The target is a reverse transcriptase-like protein from Aerococcaceae.

Target sequence: MLKIYIDAAFQSKTRTAGLAIIINDDGQQTPYKIRIEDVYDNHQAEFFALDQVLKLLEVNEQLDETLFIHSDSKIVVQSVQKSYVKEEHYREILKRILMRLEKAPLAFIKWIPEKENRGADQLAKQALHQQGKLMSWIE

Starting minibinder sequence: DEEEEEEEENIKFFIKIIIKLFLEGKNPGELNLFLDKVIAAAKEGGDDEIIQIAFQLKKLLKYVDGKDEKDIEKELEQIFNFYMED

All structures and binding changes here are computed from predicted interfaces, and none is measured.

Design 1 gives the binder glutamate in place of Asp48, leucine in place of Glu75 and arginine in place of Ile79. What is your verdict on predicted binding: a help, a hindrance or neither?

Result: A hindrance, so the starting binder remains the parent sequence. Ile79 rests against target Phe68 and Phe108, Asp48 meets target Lys82, and Glu75 only grazes the target. The variant has no reliable placement. A charge on that aromatic patch is a plausible cause, though the swaps are not tested separately.

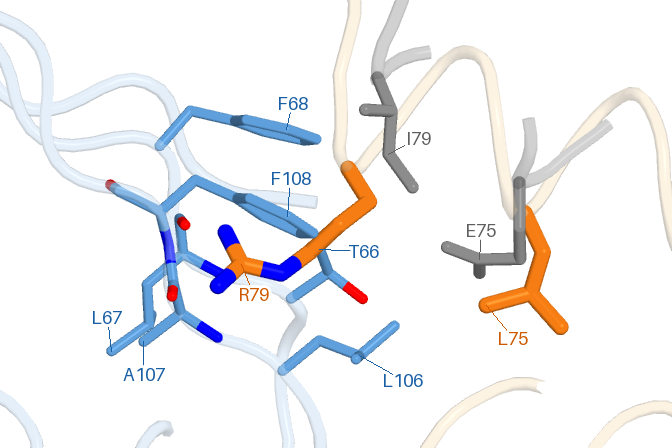
Arginine in place of Ile79 and leucine in place of Glu75, overlaid on the parent's pose near target Phe68, Leu106 and Phe108, with old side chains gray, new ones orange and target residues blue. The close-ups each come from a single predicted structure, whose polar contacts are dashed; the discussion ignores those that don't recur across predictions.

Design 2 has arginine in place of Glu6 and methionine in place of Leu60. Predicted gain, loss or no change?

Result: Gain, and this becomes the parent sequence. Binder position 6 has no lasting target contact either way, and Met60 lies against target Leu106 just as leucine does. The contacts do not explain the improvement.

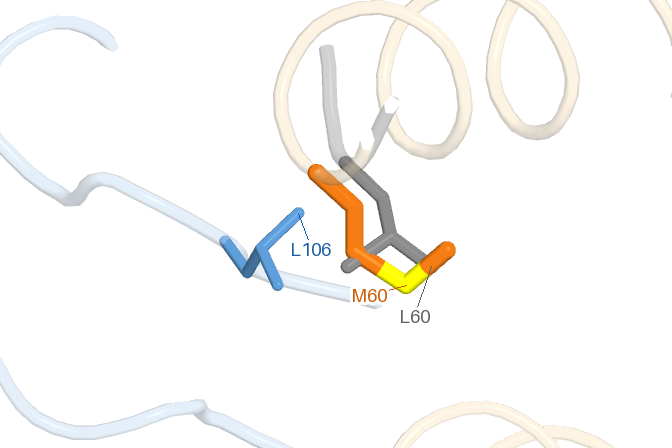
Methionine in place of Leu60, beside target Leu106.

Design 3 has phenylalanine in place of Glu4 and aspartate in place of Phe82. Could you say whether this is favourable for modelled binding?

Result: No, strongly unfavourable. In the parent sequence, Glu4 forms a salt bridge with target Lys74. Phe82 nestles among target Phe68, Ile69, His70, Phe108, Ile109 and Lys110, and makes a backbone hydrogen bond to Lys110. The variant cannot be placed with confidence, probably because a small, charged aspartate suits this largely nonpolar site poorly, though losing the salt bridge may contribute.

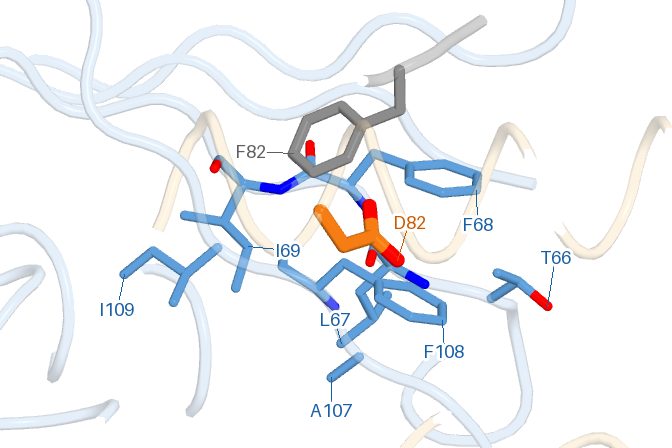
Aspartate in place of Phe82, overlaid on the parent's pose near target Phe68, Ile69 and Phe108.

Design 4 has methionine in place of Ile79 and arginine in place of Glu85. Would you expect this to help the binder engage the target?

Result: No, it should hinder engagement. Ile79 contacts target Phe68 and Phe108, while Glu85, in the binder's tail, brushes target Lys3. The variant's position is uncertain. Methionine may fit less neatly than a branched side chain, or arginine may repel the lysine.

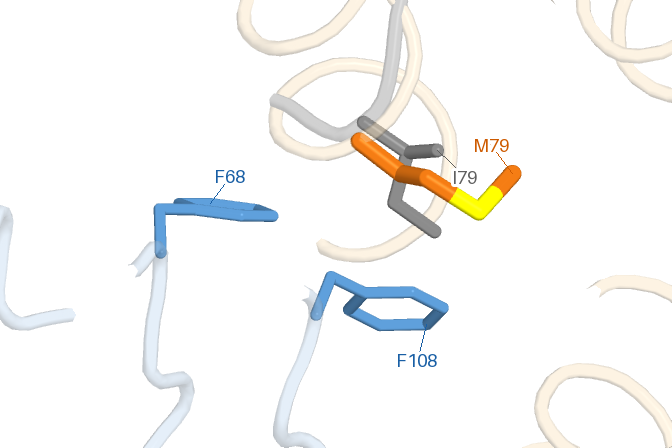
Methionine in place of Ile79, beside target Phe68 and Phe108.

Design 5 has leucine in place of Glu75, glutamine in place of Phe82 and asparagine in place of Glu85. Is it positive, negative or null for predicted affinity?

Result: Strongly negative, most likely. The swaps remove the side chain that hydrogen-bonds to target Thr66, the ring beside target Phe68 and Phe108, and the acid near target Lys3. No dependable binding mode emerges. Glutamine is uncharged, so the missing ring may matter here and in design 3 alike.

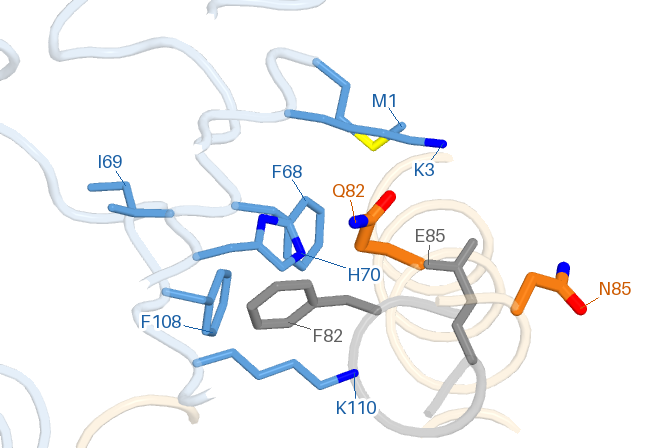
Glutamine in place of Phe82 and asparagine in place of Glu85, near target Lys3, Phe68, His70 and Lys110.

Design 6 has leucine in place of Met60 and asparagine in place of Gln78. In the model, is that a help, a hindrance or neither?

Result: Neither, really, and the parent sequence stays. Leu60 still meets target Leu106, and the shorter Asn78 still reaches target Met1 and Phe68. Binder Glu85 gains a salt bridge to target Lys3 and a hydrogen bond to His70, with no net benefit. Methionine at 60 appears dispensable.

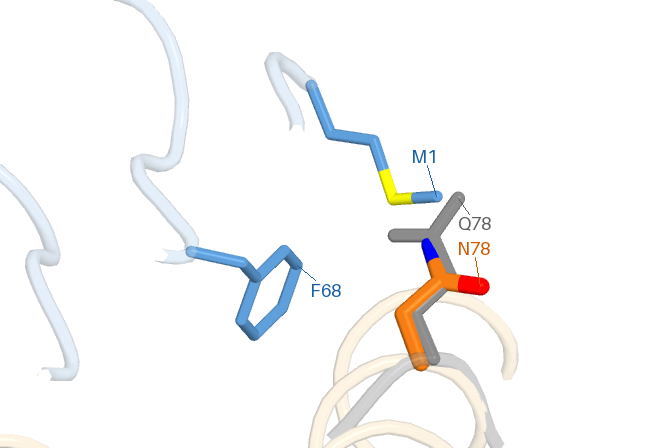
Asparagine in place of Gln78, beside target Met1 and Phe68.

Design 7 has tryptophan in place of Asp48 and lysine in place of Tyr83. Gain, loss or no change in computed binding?

Result: A large loss. In the parent sequence, Asp48 sits by target Lys82 and Tyr83 leans on target Phe108. The variant finds no convincing position. A bulky ring replaces an acid near a lysine, and a charge replaces a ring near a phenylalanine; either could be responsible.

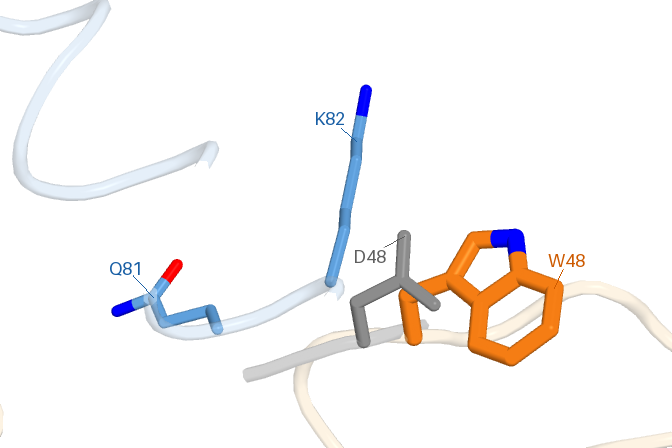
Tryptophan in place of Asp48, overlaid on the parent's pose near target Gln81 and Lys82.

Design 8 has histidine in place of Glu75 and valine in place of Phe82. Is the predicted change favourable?

Result: No, strongly unfavourable. Glu75 contacts target Thr66 and Leu106, and Phe82 spans the target strands bearing Phe68 and Phe108. The variant's placement is unreliable. Valine is nonpolar but small, suggesting that position 82 needs size too, although the histidine may share the blame.

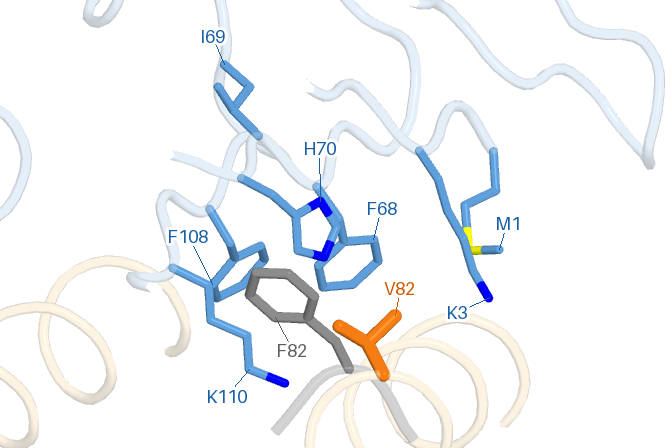
Valine in place of Phe82, near target Phe68, His70, Phe108 and Lys110.

Design 9 has lysine in place of Glu30, arginine in place of Gln56 and valine in place of Ile79. Would you expect better engagement?

Result: Yes, it should help greatly, and this becomes the parent sequence. Gln56 hydrogen-bonds to the backbone of target Ala107; the longer Arg56, with more donors, also reaches the backbones of Leu101 and Ala104. Val79 keeps target Phe68 and Phe108, and position 30 makes no steady contact before or after.

Binder Leu57 and Met60 now touch target Phe108, while Lys59 trades its backbone hydrogen bonds for a salt bridge with target Glu102. Arginine is the likeliest contributor, but it is not tested alone.

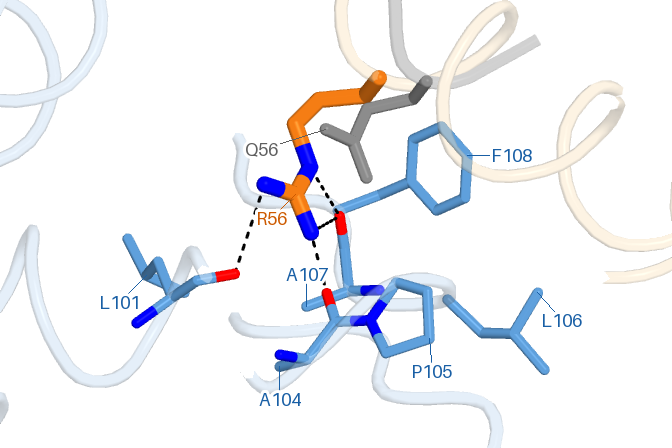
Arginine in place of Gln56, near target Leu101, Ala104, Ala107 and Phe108.

Design 10 has glutamate in place of Asp48 and isoleucine in place of Tyr63. Rate it as positive, negative or null for modelled affinity.

Result: Strongly negative, most likely. Glu48 still meets target Lys82, and Ile63 still meets target Pro105 and Leu106, though binder Met60 loses target Phe108. A flat ring may cover proline better than isoleucine does, but the contacts hardly explain so large a drop.

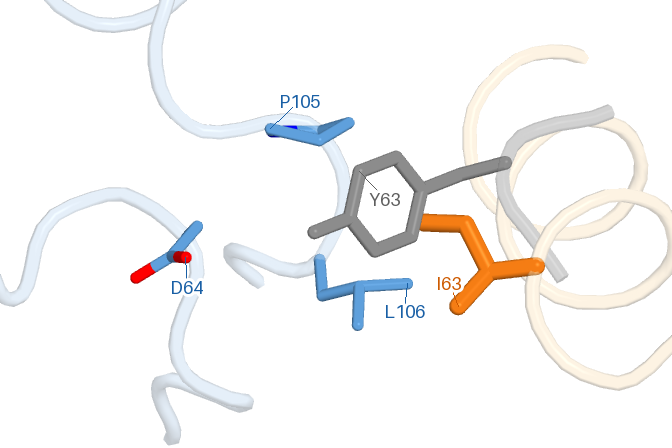
Isoleucine in place of Tyr63, beside target Pro105 and Leu106.

Design 11 has arginine in place of Glu8 and lysine in place of Glu75. Your verdict on predicted binding: help, hindrance or neither?

Result: A help, and this becomes the parent sequence. Glu8, in the binder's first helix, has no stable contact, whereas Arg8 lies against target Trp111 and forms a salt bridge with Glu116, despite the like charge of nearby target Lys110. Lys75 keeps the hydrogen bond to target Thr66.

Binder Glu7 takes over the salt bridge to target Lys74 from Glu4, which now touches Trp111. Binder Lys59 adds a hydrogen bond to the backbone of target Glu102. Arginine's affinity for rings and acids may explain the gain, though the two swaps are not separated.

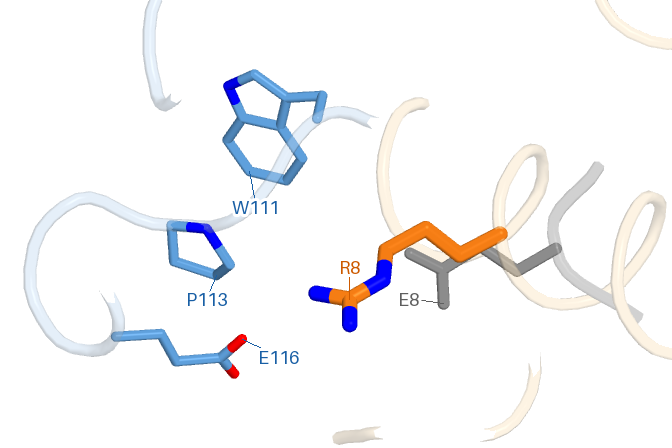
Arginine in place of Glu8, near target Trp111, Pro113 and Glu116.

Design 12 has tryptophan in place of Tyr63 and histidine in place of Val64. Predicted gain, loss or no change?

Result: Loss. Trp63 keeps target Pro105 and Leu106, and His64 reaches Leu106, which valine does not. Binder Asp48 gains a salt bridge to target Lys82, while Glu85 loses its bridge to target Lys3. The added bulk may fit awkwardly, but the contacts give no clear cause.

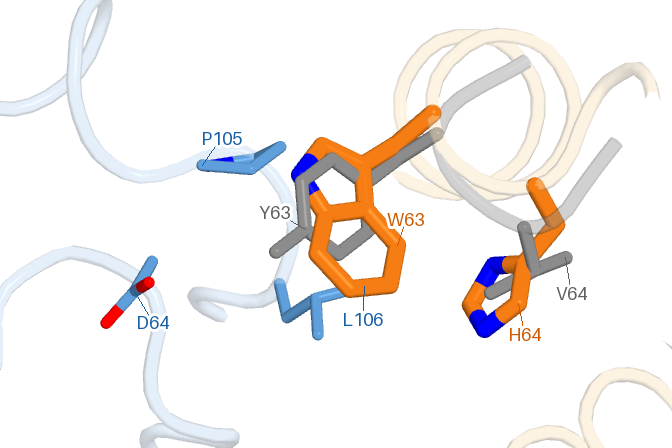
Tryptophan in place of Tyr63 and histidine in place of Val64, near target Pro105 and Leu106.

Design 13 has asparagine in place of Gln52 and leucine in place of Lys59. Could you say whether this favours computed binding?

Result: Neutral, so the parent sequence stays. Asn52 still touches target Gln81. Leu59 keeps target Pro105 but gives up the salt bridge and hydrogen bond to Glu102, and binder Glu85 loses its bridge to target Lys3. These polar links seem to add little, perhaps because water competes for them.

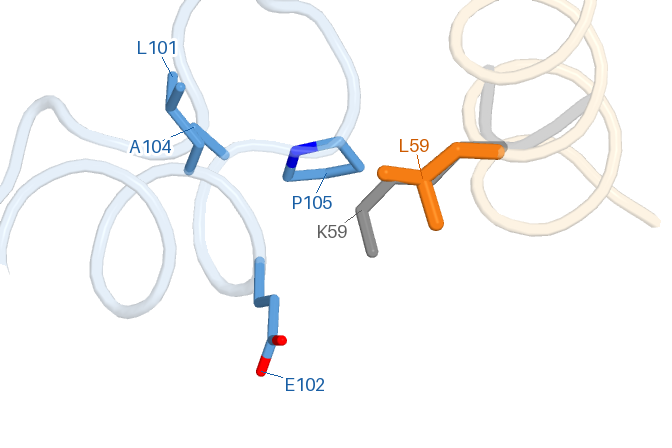
Leucine in place of Lys59, near target Glu102 and Pro105.

Design 14 has phenylalanine in place of both Arg56 and Leu57. Would you expect it to help the binder engage?

Result: No, it should hinder engagement severely. In the parent sequence, both residues touch target Phe108, and Arg56 bonds to the backbones of target Leu101, Ala104 and Ala107. The variant has no trustworthy placement. A phenyl ring cannot donate those hydrogen bonds, and two rings may crowd the site.

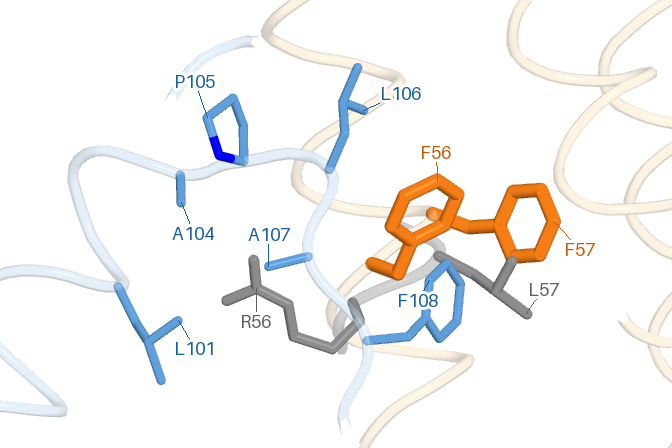
Phenylalanine in place of Arg56 and Leu57, near target Leu101, Ala104, Ala107 and Phe108.

Design 15 has glutamate in place of Asp48 and tyrosine in place of Phe82. Positive, negative or null for predicted affinity?

Result: Negative, most likely. Glu48 loses target Lys82. Tyr82 touches target Lys3 and hydrogen-bonds to His70, but gives up Phe108, Ile109 and the backbone bond to Lys110. The binder shifts, gaining contacts elsewhere while Glu4 leaves target Trp111 and Glu7 leaves target Lys74. The extra hydroxyl may draw the ring out of its seat.

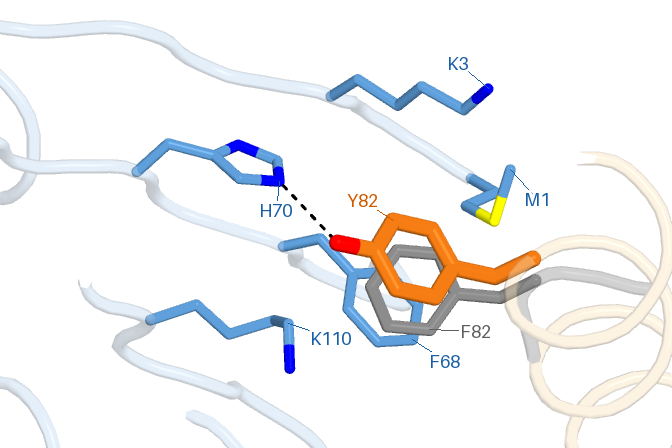
Tyrosine in place of Phe82, with the parent overlaid on the new pose, near target Lys3, Phe68, His70 and Lys110.

Design 16 has isoleucine in place of Leu57 and valine in place of Lys59. Is that a help, a hindrance or neither for modelled binding?

Result: Neither, really, and the parent sequence stays. Ile57 only skims target Phe108, which leucine contacts more fully, and Val59 keeps target Pro105 but loses Glu102. Binder Arg56 stops resting against target Ala107, and Glu85 loses its bridge to target Lys3. As in design 13, a charge at 59 seems optional.

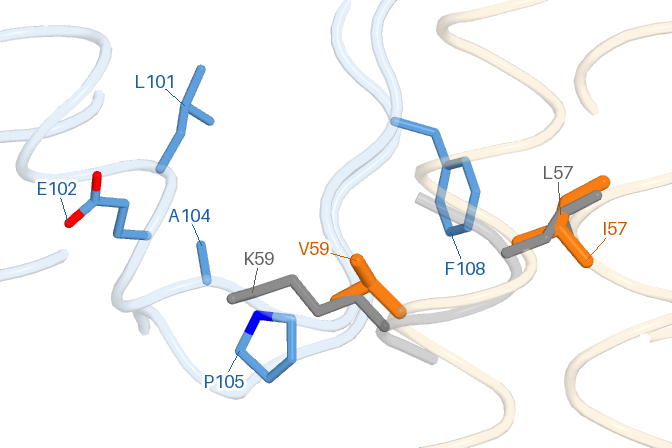
Valine in place of Lys59 and isoleucine in place of Leu57, near target Glu102, Pro105 and Phe108.

Design 17 has leucine in place of Glu7, methionine in place of Arg56 and lysine in place of Phe82. Computed gain, loss or no change?

Result: A large loss. The swaps remove the acid paired with target Lys74, the donors to the backbone around target Ala104, and the ring beside target Phe68 and Phe108. The variant cannot be reliably positioned, and any of these changes could account for it.

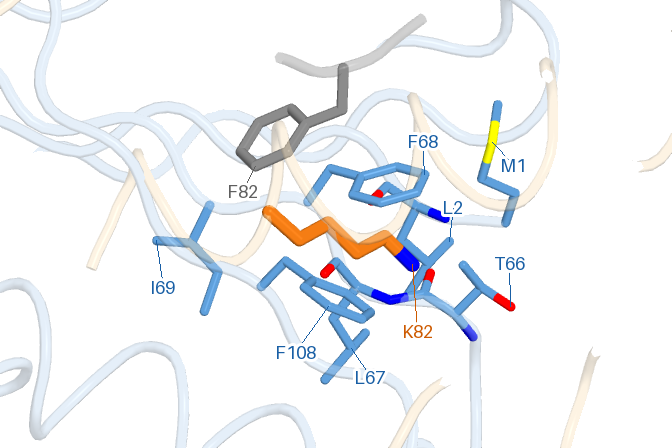
Lysine in place of Phe82, overlaid on the parent's pose near target Phe68, Ile69 and Phe108.

Design 18 has serine in place of Glu85 and glutamine in place of Asp86. Is this favourable for predicted binding?

Result: No, strongly unfavourable. Glu85 forms salt bridges with target Lys3 and Lys110 and a hydrogen bond with His70; Ser85 holds none of them. Gln86 meets target Lys110, whereas Asp86 just brushes target Glu116. New salt bridges form elsewhere, but binder Glu4 and Glu7 lose target Trp111 and Lys74. This basic patch appears to prefer an acidic tail.

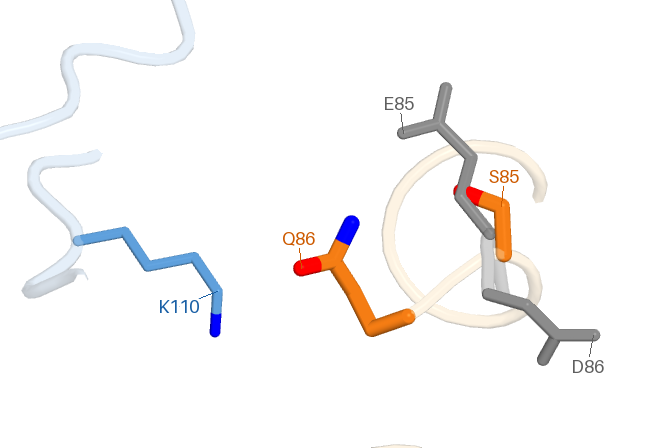
Serine in place of Glu85 and glutamine in place of Asp86, with the parent overlaid on the new pose, near target Lys110.

Design 19 has asparagine in place of Glu49 and tyrosine in place of Phe82. Would you expect it to improve engagement?

Result: No, it should hinder engagement severely. Glu49 pairs with target Lys74 and touches Gln81, while Asn49 holds neither. Tyr82 again bonds to target His70 and abandons Phe108 and Ile109. The binder's first helix loses links to target Lys74, Trp111 and Glu116. The drop exceeds that of design 15, hinting that the acid at 49 matters.

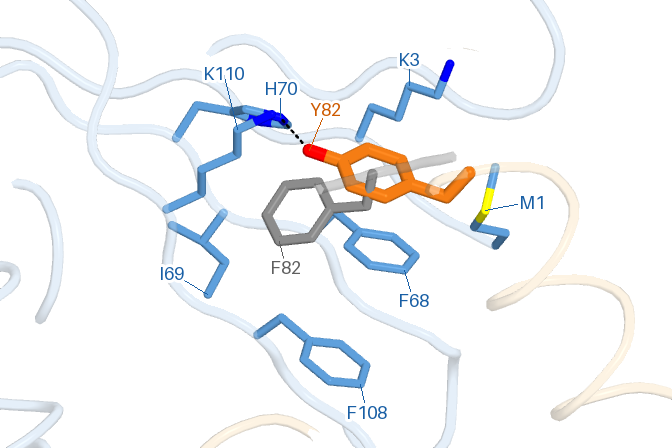
Tyrosine in place of Phe82, near target Lys3, Phe68, His70 and Lys110.

The best overall is design 11, with a confidently modelled interface and far better predicted binding than the start. It carries Arg6, Arg8, Lys30, Arg56, Met60, Lys75 and Val79.

Final sequence: DEEEERERENIKFFIKIIIKLFLEGKNPGKLNLFLDKVIAAAKEGGDDEIIQIAFRLKKMLKYVDGKDEKDIEKKLEQVFNFYMED

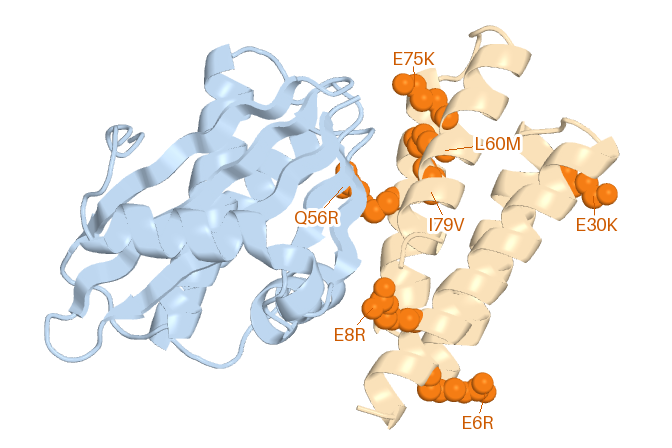
The final complex, with the target pale blue, the binder pale orange and side chains that differ from the start as orange spheres.

The predictions favor a binder that covers target Phe68 and Phe108 with nonpolar side chains, although every preference here is inferred from combined swaps. Phenylalanine at binder position 82 looks central, since every design replacing it does worse, even with tyrosine. Around it, the model favors valine or isoleucine at 79, tyrosine at 83, and aliphatic side chains at 57 and 60. Tyrosine at 63 suits target Pro105 and Leu106.

Around this core, the predictions favor arginine at binder position 56 for the target backbone at Leu101, Ala104 and Ala107, and arginine at 8 for target Trp111 and Glu116. They also favor acids facing the target's lysines: binder Glu7 and Glu49 toward Lys74, Asp48 toward Lys82, and Glu85 toward Lys3 and Lys110. Binder positions 52 and 78 appear to tolerate a shorter amide, and 59 a nonpolar side chain. The changes to avoid, by these predictions, are charges on the aromatic patch, extra bulk at 63 and 64, losing the hydrogen-bond donors at 56, and stripping the acids from the tail.